Student: What is the target, and how does the starting design sit on it?

The target is a Trm112 family protein from a Verrucomicrobiota bacterium: MEETLLELLCAPLSHAALRMASSTELRQINSRIQQRLIRNRDGSILDIELDGSLLCESEKTCYPIRDGLPVLVPGEAFDWPLTS

The starting design is a 93-residue minibinder: SRSDIKFLIKPIQILIRIIRSRSKSKKGRLVAKFLRRILRVLRRRRRDGSRDPRRIRRIVYFAFNIIAEFFGSIGAERILEFFERIVRRFLRQ

Computed backbone of the complex, before any changes:
């Protein structure tokens, strides 16, 4: 995903800033997806690894990137880092 | 339904023209660039002629995010309200 595109985006509901998840963060996310430990806001359990992710620090959420497309659908977001 | 894609194309084309006429900024050029990419994706069909409703929904939210941030930043609230009504109508289906 182009760095210049990131400057144009915000979290869909809060409008808070987004950043790209680091490669370490993405590996951690994808490890949890493989273990079926990530549930999105719609209640679905993620089972397909992400190409990348956009992290909203203030919300403590992630928005997937799939096939090069930022998925800024509120129901497809998930909590990150995971807390109980 | 799949036919609703054409309902989105004309409004996005209009927004691109508005951006080009009202903005000389780098940000405006980037927004127009990505909206043109979105139009190409919206017109694309699968090999069998179908469209993926989930992918289209993701594209609509992506487009709205860019449009809302840009037009909100320049105070163009009536333009934003116009597109919001179209998006809400599309997403209620």
């Amino acid at each position: 995903m182009e760095e210049t595109l990131l400057e144009l985006l915000c979290a869909p509901l809060s409008h808070a800033a987004l950043r790209m998840a680091s490669s370490t963060e993405l590996r951690q996310i994808n490890s949890r997806i493989q273990q079926r430990l990530i549930r999105n806001r719609d209640g679905s359990i993620l089972d397909i690894e992400l190409d990348g992710s956009l992290l909203c620090e203030s919300e403590k959420t992630c928005y997937p990137i799939r096939d090069g497309l930022p998925v800024l659908v509120p129901g497809e977001a998930f909590d990150w880092p995971l807390t109980s | 339904s799949r036919s609703d894609i054409k309902f989105l194309i004309k409004p996005i084309q209009i927004l691109i023209r508005i951006i080009r006429s009202r903005s000389k900024s780098k940000k405006g050029r980037l927004v127009a660039k990505f909206l043109r990419r979105i139009l190409r994706v919206l017109r694309r069909r699968r090999r069998d002629g179908s469209r993926d409703p989930r992918r289209i929904r993701r594209i609509v939210y992506f487009a709205f995010n860019i449009i809302a941030e840009f037009f909100g930043s320049i105070g163009a609230e009536r333009i934003l309200e116009f597109f919001e009504r179209i998006v809400r109508r599309f997403l209620r289906q």

Tutor: Every structure and outcome here comes from a computed prediction, not a measurement. The binder's second helix lays Lys27, Leu30, Val31 and Phe34 against target Thr4, Leu5 and Leu8. From its third helix, Tyr61, Phe62 and Asn65 cover a largely hydrophobic patch around target Leu9, Cys10 and Leu69 to Pro74. At the edges, binder Lys33 pairs with target Glu2, and binder Arg54 and Arg58 with target Glu76.

Student: Is V31A/N65S likely to hurt the interaction?

Tutor: Yes, it likely hurts it badly. Binder Val31 packs against target Leu8, while binder Asn65 touches target Leu9, Cys10 and Leu72 and hydrogen bonds to the Cys10 backbone. With both shortened, no reliable pose emerges, and either substitution could be responsible.

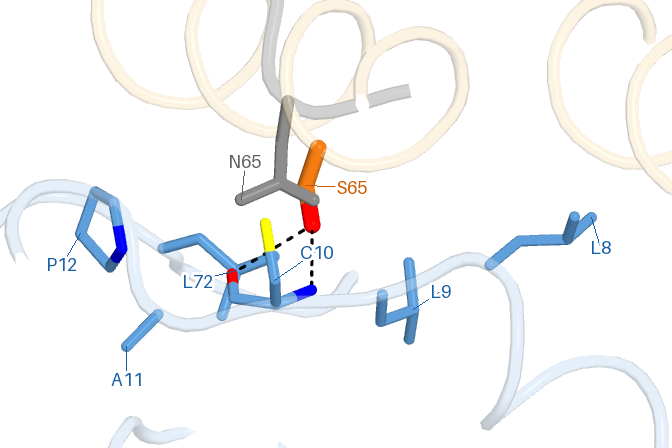
N65S near target Leu9, Cys10 and Leu72, with the old side chain gray, the new one orange and target residues blue. Only one of the repeated predictions is pictured each time, with dashes for its possible hydrogen bonds; the discussion ignores those that don't recur across predictions.

Student: True or false: K27M changes binding very little.

Tutor: False; predicted binding deteriorates sharply. Binder Lys27 rests on target Leu8, and with methionine the binder's placement becomes uncertain. Methionine could supply similar packing, so the lost charge may matter, with target Glu7 nearby.

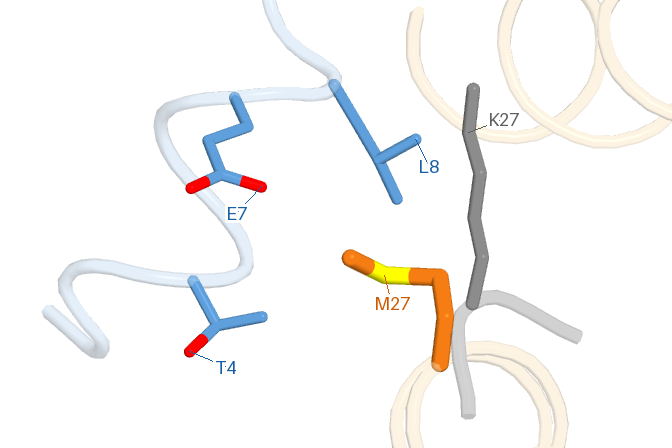
K27M beside target Thr4, Glu7 and Leu8.

Student: Does R54A improve affinity?

Tutor: No, predicted affinity drops. Alanine cannot make binder Arg54's salt bridge to target Glu76, which probably explains the cost. Binder Leu30 also loses touch with target Thr4.

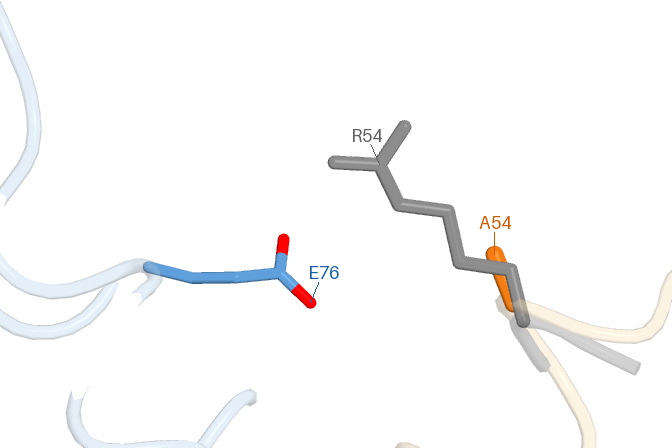
R54A with target Glu76.

Student: Does L30N sacrifice binding strength?

Tutor: Yes, a great deal of predicted strength is sacrificed. Binder Leu30 packs against target Thr4, whereas the asparagine variant finds no dependable pose. A polar amide is presumably a poor replacement for that hydrophobic surface.

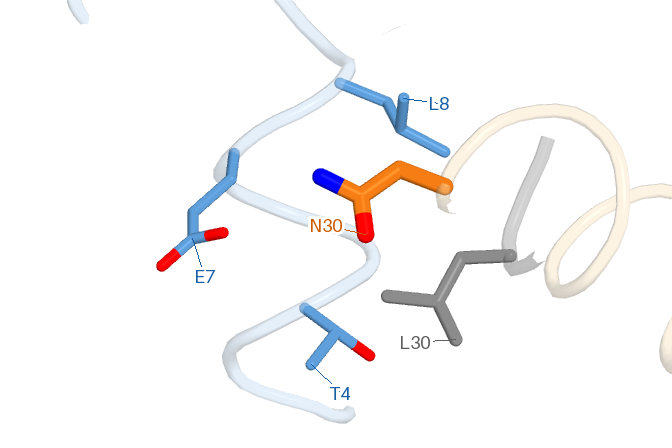
L30N near target Thr4, Glu7 and Leu8.

Student: Is E69D deleterious?

Tutor: No, it is predicted to be neutral, so the starting sequence remains the working design. Binder Glu69 only grazes target Leu8, and the shorter aspartate makes no lasting contact, so there seems little to lose. Elsewhere, binder Phe34 reaches target Glu2 and binder Arg57 reaches target Val73, without a net gain.

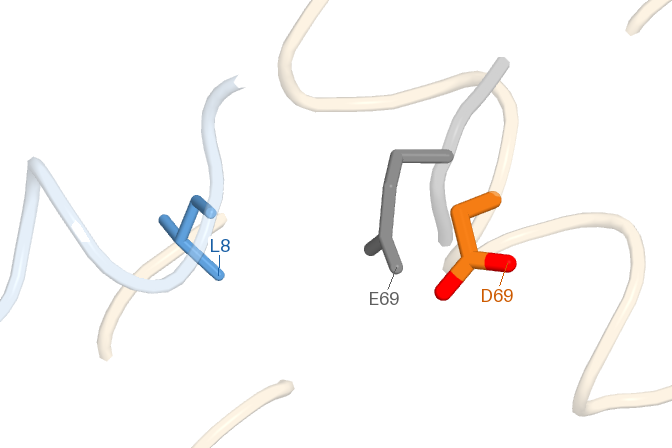
E69D beside target Leu8.

Student: Following F34V/R58N, how does the binder compare with the working design?

Tutor: It is predicted to bind worse. Binder Phe34 covers target Leu5 and Leu8, but valine just brushes Leu5. Binder Asn58 keeps arginine's contact with target Val71 and avoids the like charge of target Arg66, yet gives up Val73 and the Glu76 salt bridge. Binder Arg57 takes up that bridge and Leu30 reaches target Leu8, apparently without making up the loss. The two substitutions' effects can't be separated.

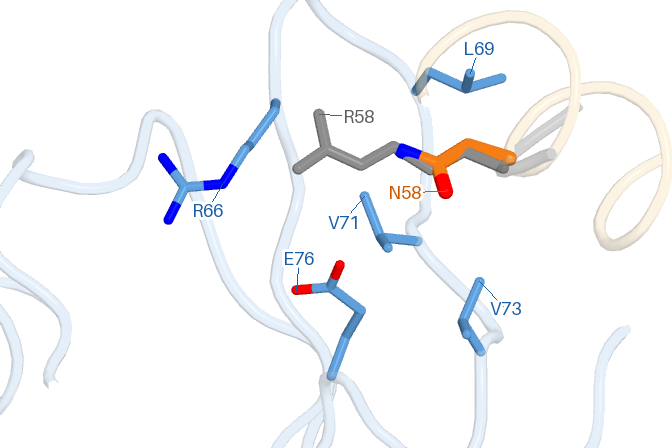
R58N among target Arg66, Val71, Val73 and Glu76.

Student: Is F34V/Y61V likely to hurt?

Tutor: Yes, it likely hurts severely. Besides shrinking binder Phe34, it removes the Tyr61 ring that lies across target Leu72, Val73 and Pro74, and no convincing complex is predicted. Valines may be too small to replace both rings, though Y61V is not seen alone.

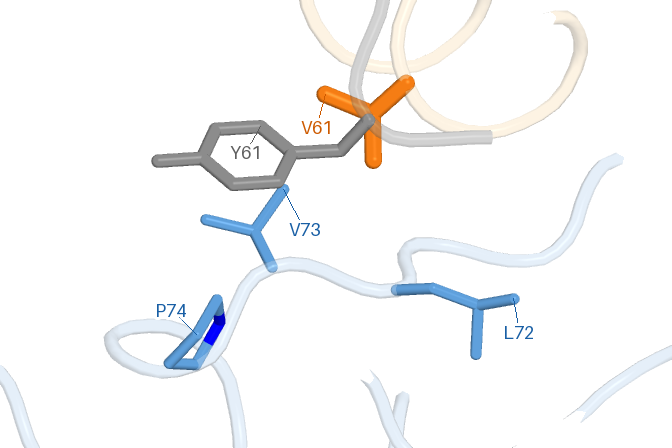
Y61V against target Leu72, Val73 and Pro74.

Student: True or false: E69R changes binding very little.

Tutor: False; predicted binding improves, and this becomes the working design. Where glutamate only skims target Leu8, binder Arg69 packs along target Leu8, Leu9 and Cys10. Its greater reach probably helps, and positive charge may suit the neighborhood of target Glu7.

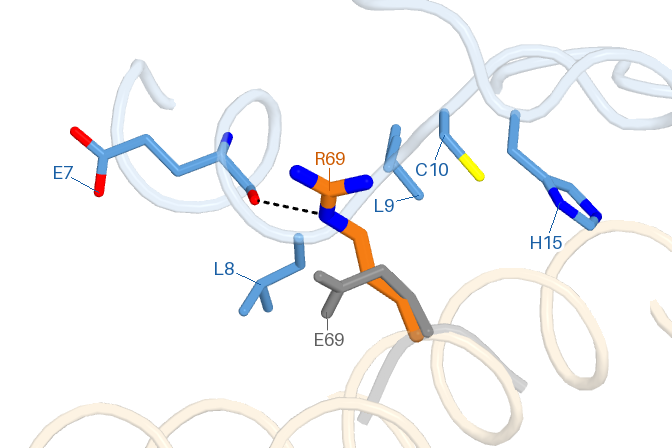
E69R near target Glu7, Leu8, Leu9 and Cys10.

Student: Does F34H/R58K improve affinity?

Tutor: No, predicted affinity drops steeply, and the pose is no longer trustworthy. Histidine puts a more polar ring by target Leu5 and Leu8. Lysine keeps the charge but may not reproduce arginine's fit against target Val71, Val73 and Glu76. Either could be the cause.

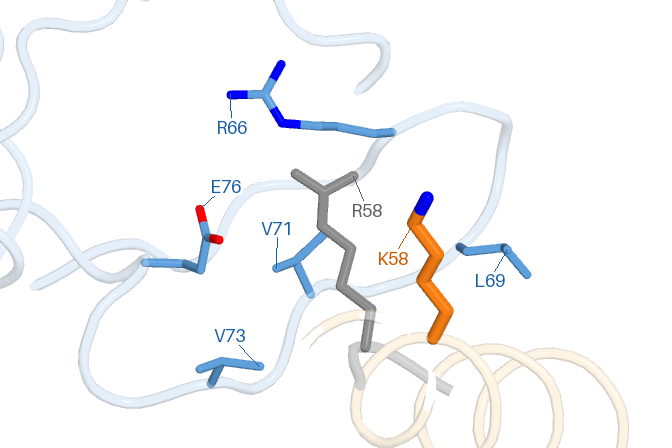
R58K among target Arg66, Val71, Val73 and Glu76.

Student: Does R58W/N65I sacrifice binding strength?

Tutor: Yes, predicted strength falls heavily, with no settled pose. Tryptophan cannot form binder Arg58's salt bridge to target Glu76, and isoleucine's side chain cannot make Asn65's hydrogen bond to target Cys10. Added hydrophobic bulk seems not to compensate for losing both.

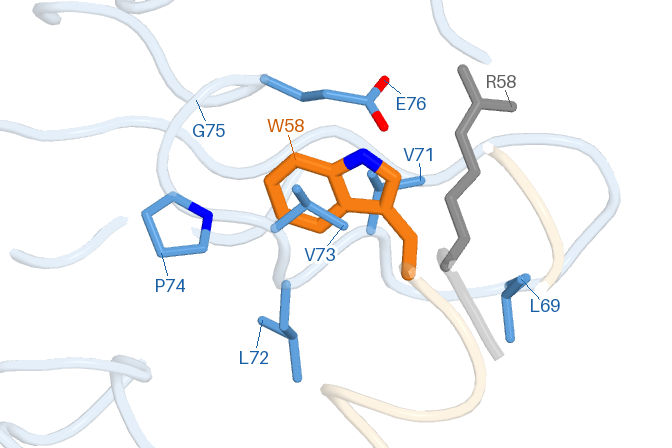
R58W, laid onto the earlier design's pose, near target Val71, Val73 and Glu76.

Student: Is F62P deleterious?

Tutor: Yes, it is predicted to be highly deleterious. Binder Phe62 spans target Leu5, Leu9, Leu69 and Pro70, and with proline the binder has no well-defined position. Proline both removes the ring and tends to break helices, so packing and fold may each suffer.

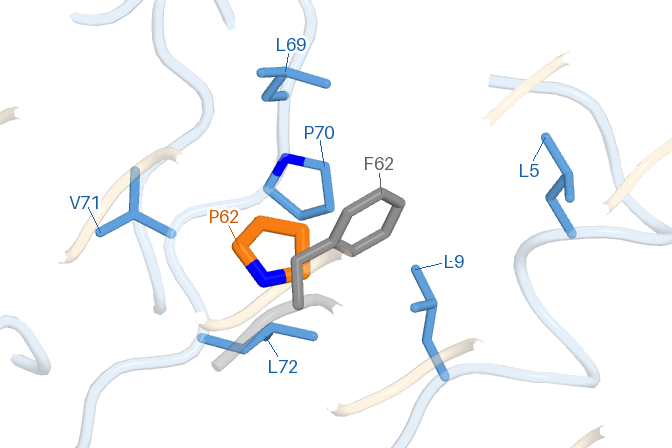
F62P amid target Leu5, Leu9, Leu69 and Pro70.

Student: Following A68H, how does the binder compare?

Tutor: It is predicted to bind better, and joins E69R in the working design. Binder Ala68 has no stable target contact, whereas histidine reaches target His15. Extending the interface to that loop seems to outweigh a lost contact between binder Ile66 and target Leu9.

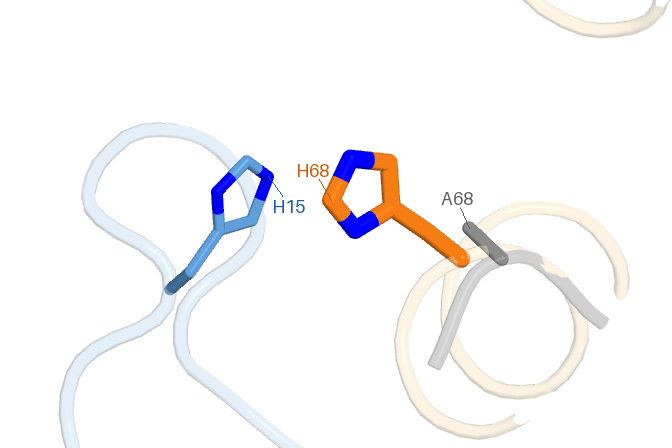
A68H with target His15.

Student: Is Y61R/R69Y likely to hurt?

Tutor: Yes, it likely hurts greatly, leaving no credible pose. In the working design, binder Arg69 hydrogen bonds to the backbone of target Glu7 as well as packing on Leu8 to Cys10. Tyrosine may fit that site poorly, while arginine at binder position 61 brings charge to the nonpolar target Leu72, Val73 and Pro74. Their shares of the loss are unknown.

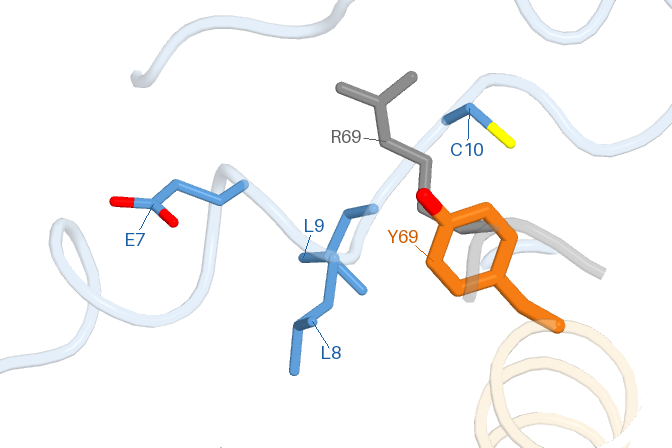
R69Y near target Glu7, Leu8, Leu9 and Cys10.

Student: True or false: F34G changes binding very little.

Tutor: False; predicted binding deteriorates greatly. Glycine leaves only a faint touch on target Leu5 in place of packing on Leu5 and Leu8. Binder Phe62, Asn65 and His68 also lose target Leu5, Cys10 and His15 respectively, while binder Arg37 and Arg46 find target Gly68 and Asp67. This suggests that the binder shifts, perhaps because glycine leaves a gap and loosens the helix.

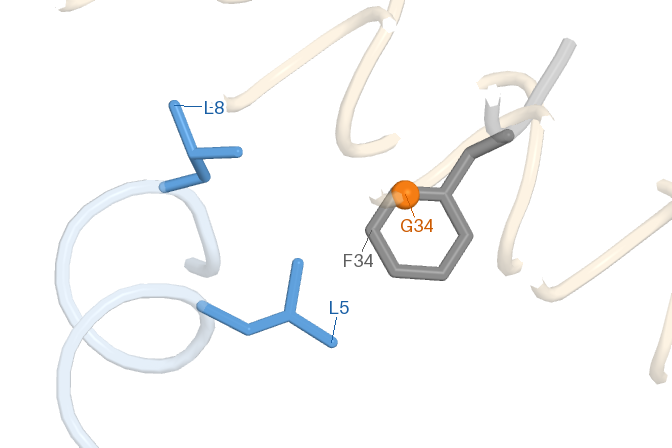
F34G beside target Leu5 and Leu8.

Student: Does R57E improve affinity?

Tutor: No, predicted affinity is about steady, and the substitution is not kept. Either side chain merely brushes target Val73, so this binder position seems peripheral enough to tolerate a reversed charge.

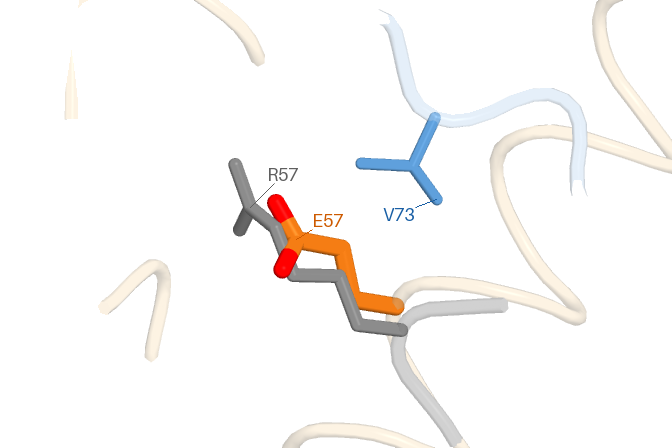
R57E beside target Val73.

Student: Does R58Y/N65W sacrifice binding strength?

Tutor: Yes, much of the predicted strength goes, along with any clear pose. Tyrosine gives up the binder's charge pairing between position 58 and target Glu76. Tryptophan replaces the small amide that bonds to target Cys10 and may crowd that loop, but neither substitution is isolated here.

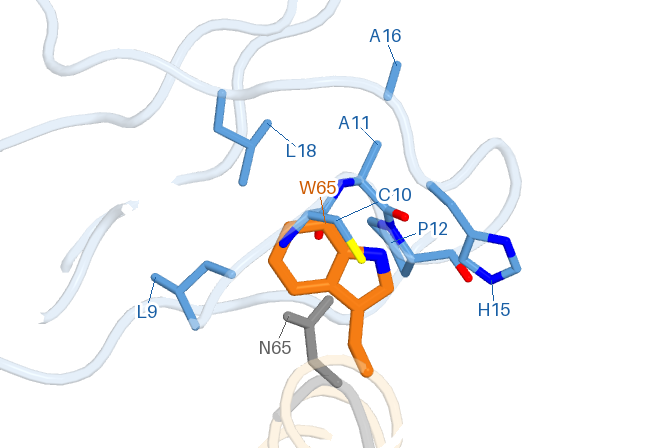
N65W, laid onto the earlier design's pose, near target Leu9, Cys10, Pro12 and His15.

Student: Is N65I alone deleterious?

Tutor: Yes, strongly so in the prediction. Binder Ile65 packs on target Leu9, Pro12 and Leu72 but loses Cys10 and its backbone hydrogen bond. Binder His68 leaves target His15, and binder Lys27 and Leu30 trade target Leu8 for Thr4 and Leu5. Asparagine's bond may hold the binder in register, which would fit the earlier losses with serine, isoleucine and tryptophan here.

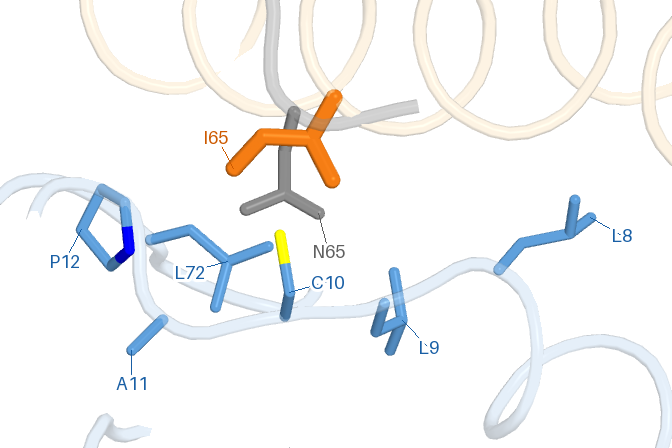
N65I near target Leu9, Cys10, Pro12 and Leu72.

Student: Following F34L/V60I, how does the binder compare?

Tutor: It is predicted to bind better, and both substitutions are kept. Binder Leu34 makes only slight contact with target Leu5, less than phenylalanine does, and position 60 has no persistent target contact before or after. Direct contacts therefore don't explain the gain. Binder Leu30 newly packs on target Leu5 and binder Phe70 on target Leu8, so the helices may settle differently, but neither substitution can take the credit alone.

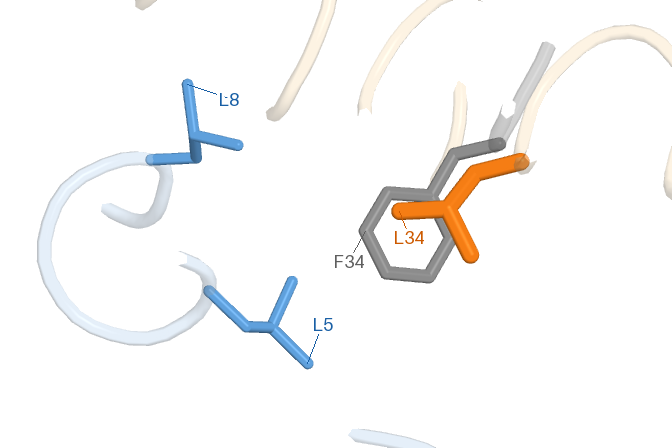
F34L beside target Leu5 and Leu8.

Student: Which design is best overall?

Tutor: That last one, carrying F34L/V60I/A68H/E69R, is predicted to bind far better than the start, with a confidently modelled interface.

Its sequence is: SRSDIKFLIKPIQILIRIIRSRSKSKKGRLVAKLLRRILRVLRRRRRDGSRDPRRIRRIIYFAFNIIHRFFGSIGAERILEFFERIVRRFLRQ

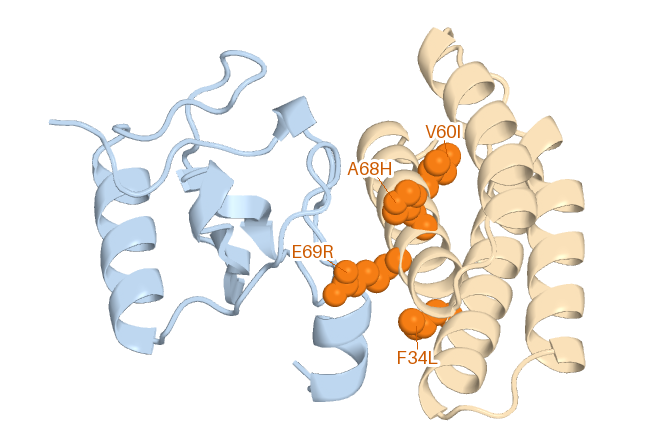
The whole final complex, with the target pale blue, the binder pale orange and side chains that differ from the start as orange spheres.

Student: What does this target want from a binder?

Tutor: The predictions favor hydrophobic cover with precisely placed polar groups. Binder Leu30, Val31 and Phe70 gather around target Leu8, Phe62 spans target Leu5, Leu9, Leu69 and Pro70, and Tyr61 covers target Leu72 to Pro74. Binder position 34 seems to suit a sizable hydrophobic residue, phenylalanine or leucine.

Among polar groups, they favor binder Asn65 bonding to the target's Cys10 backbone and Arg69 to its Glu7 backbone. In the final model, binder His68 also hydrogen bonds to target His15, and binder Lys27 forms a salt bridge with target Glu7. Arginines at binder positions 54 and 58, near target Glu76, look worth keeping, though only Arg58 bridges to it in the final model. The support for Val31, Arg58 and Tyr61 comes from contacts and paired substitutions only.

The predictions argue against methionine at binder position 27, asparagine at 30, glycine at 34, proline at 62, and trading Asn65's hydrogen bond for hydrophobic bulk. The gains from single substitutions come where a longer side chain at the binder's rim reaches target surface that was scarcely used.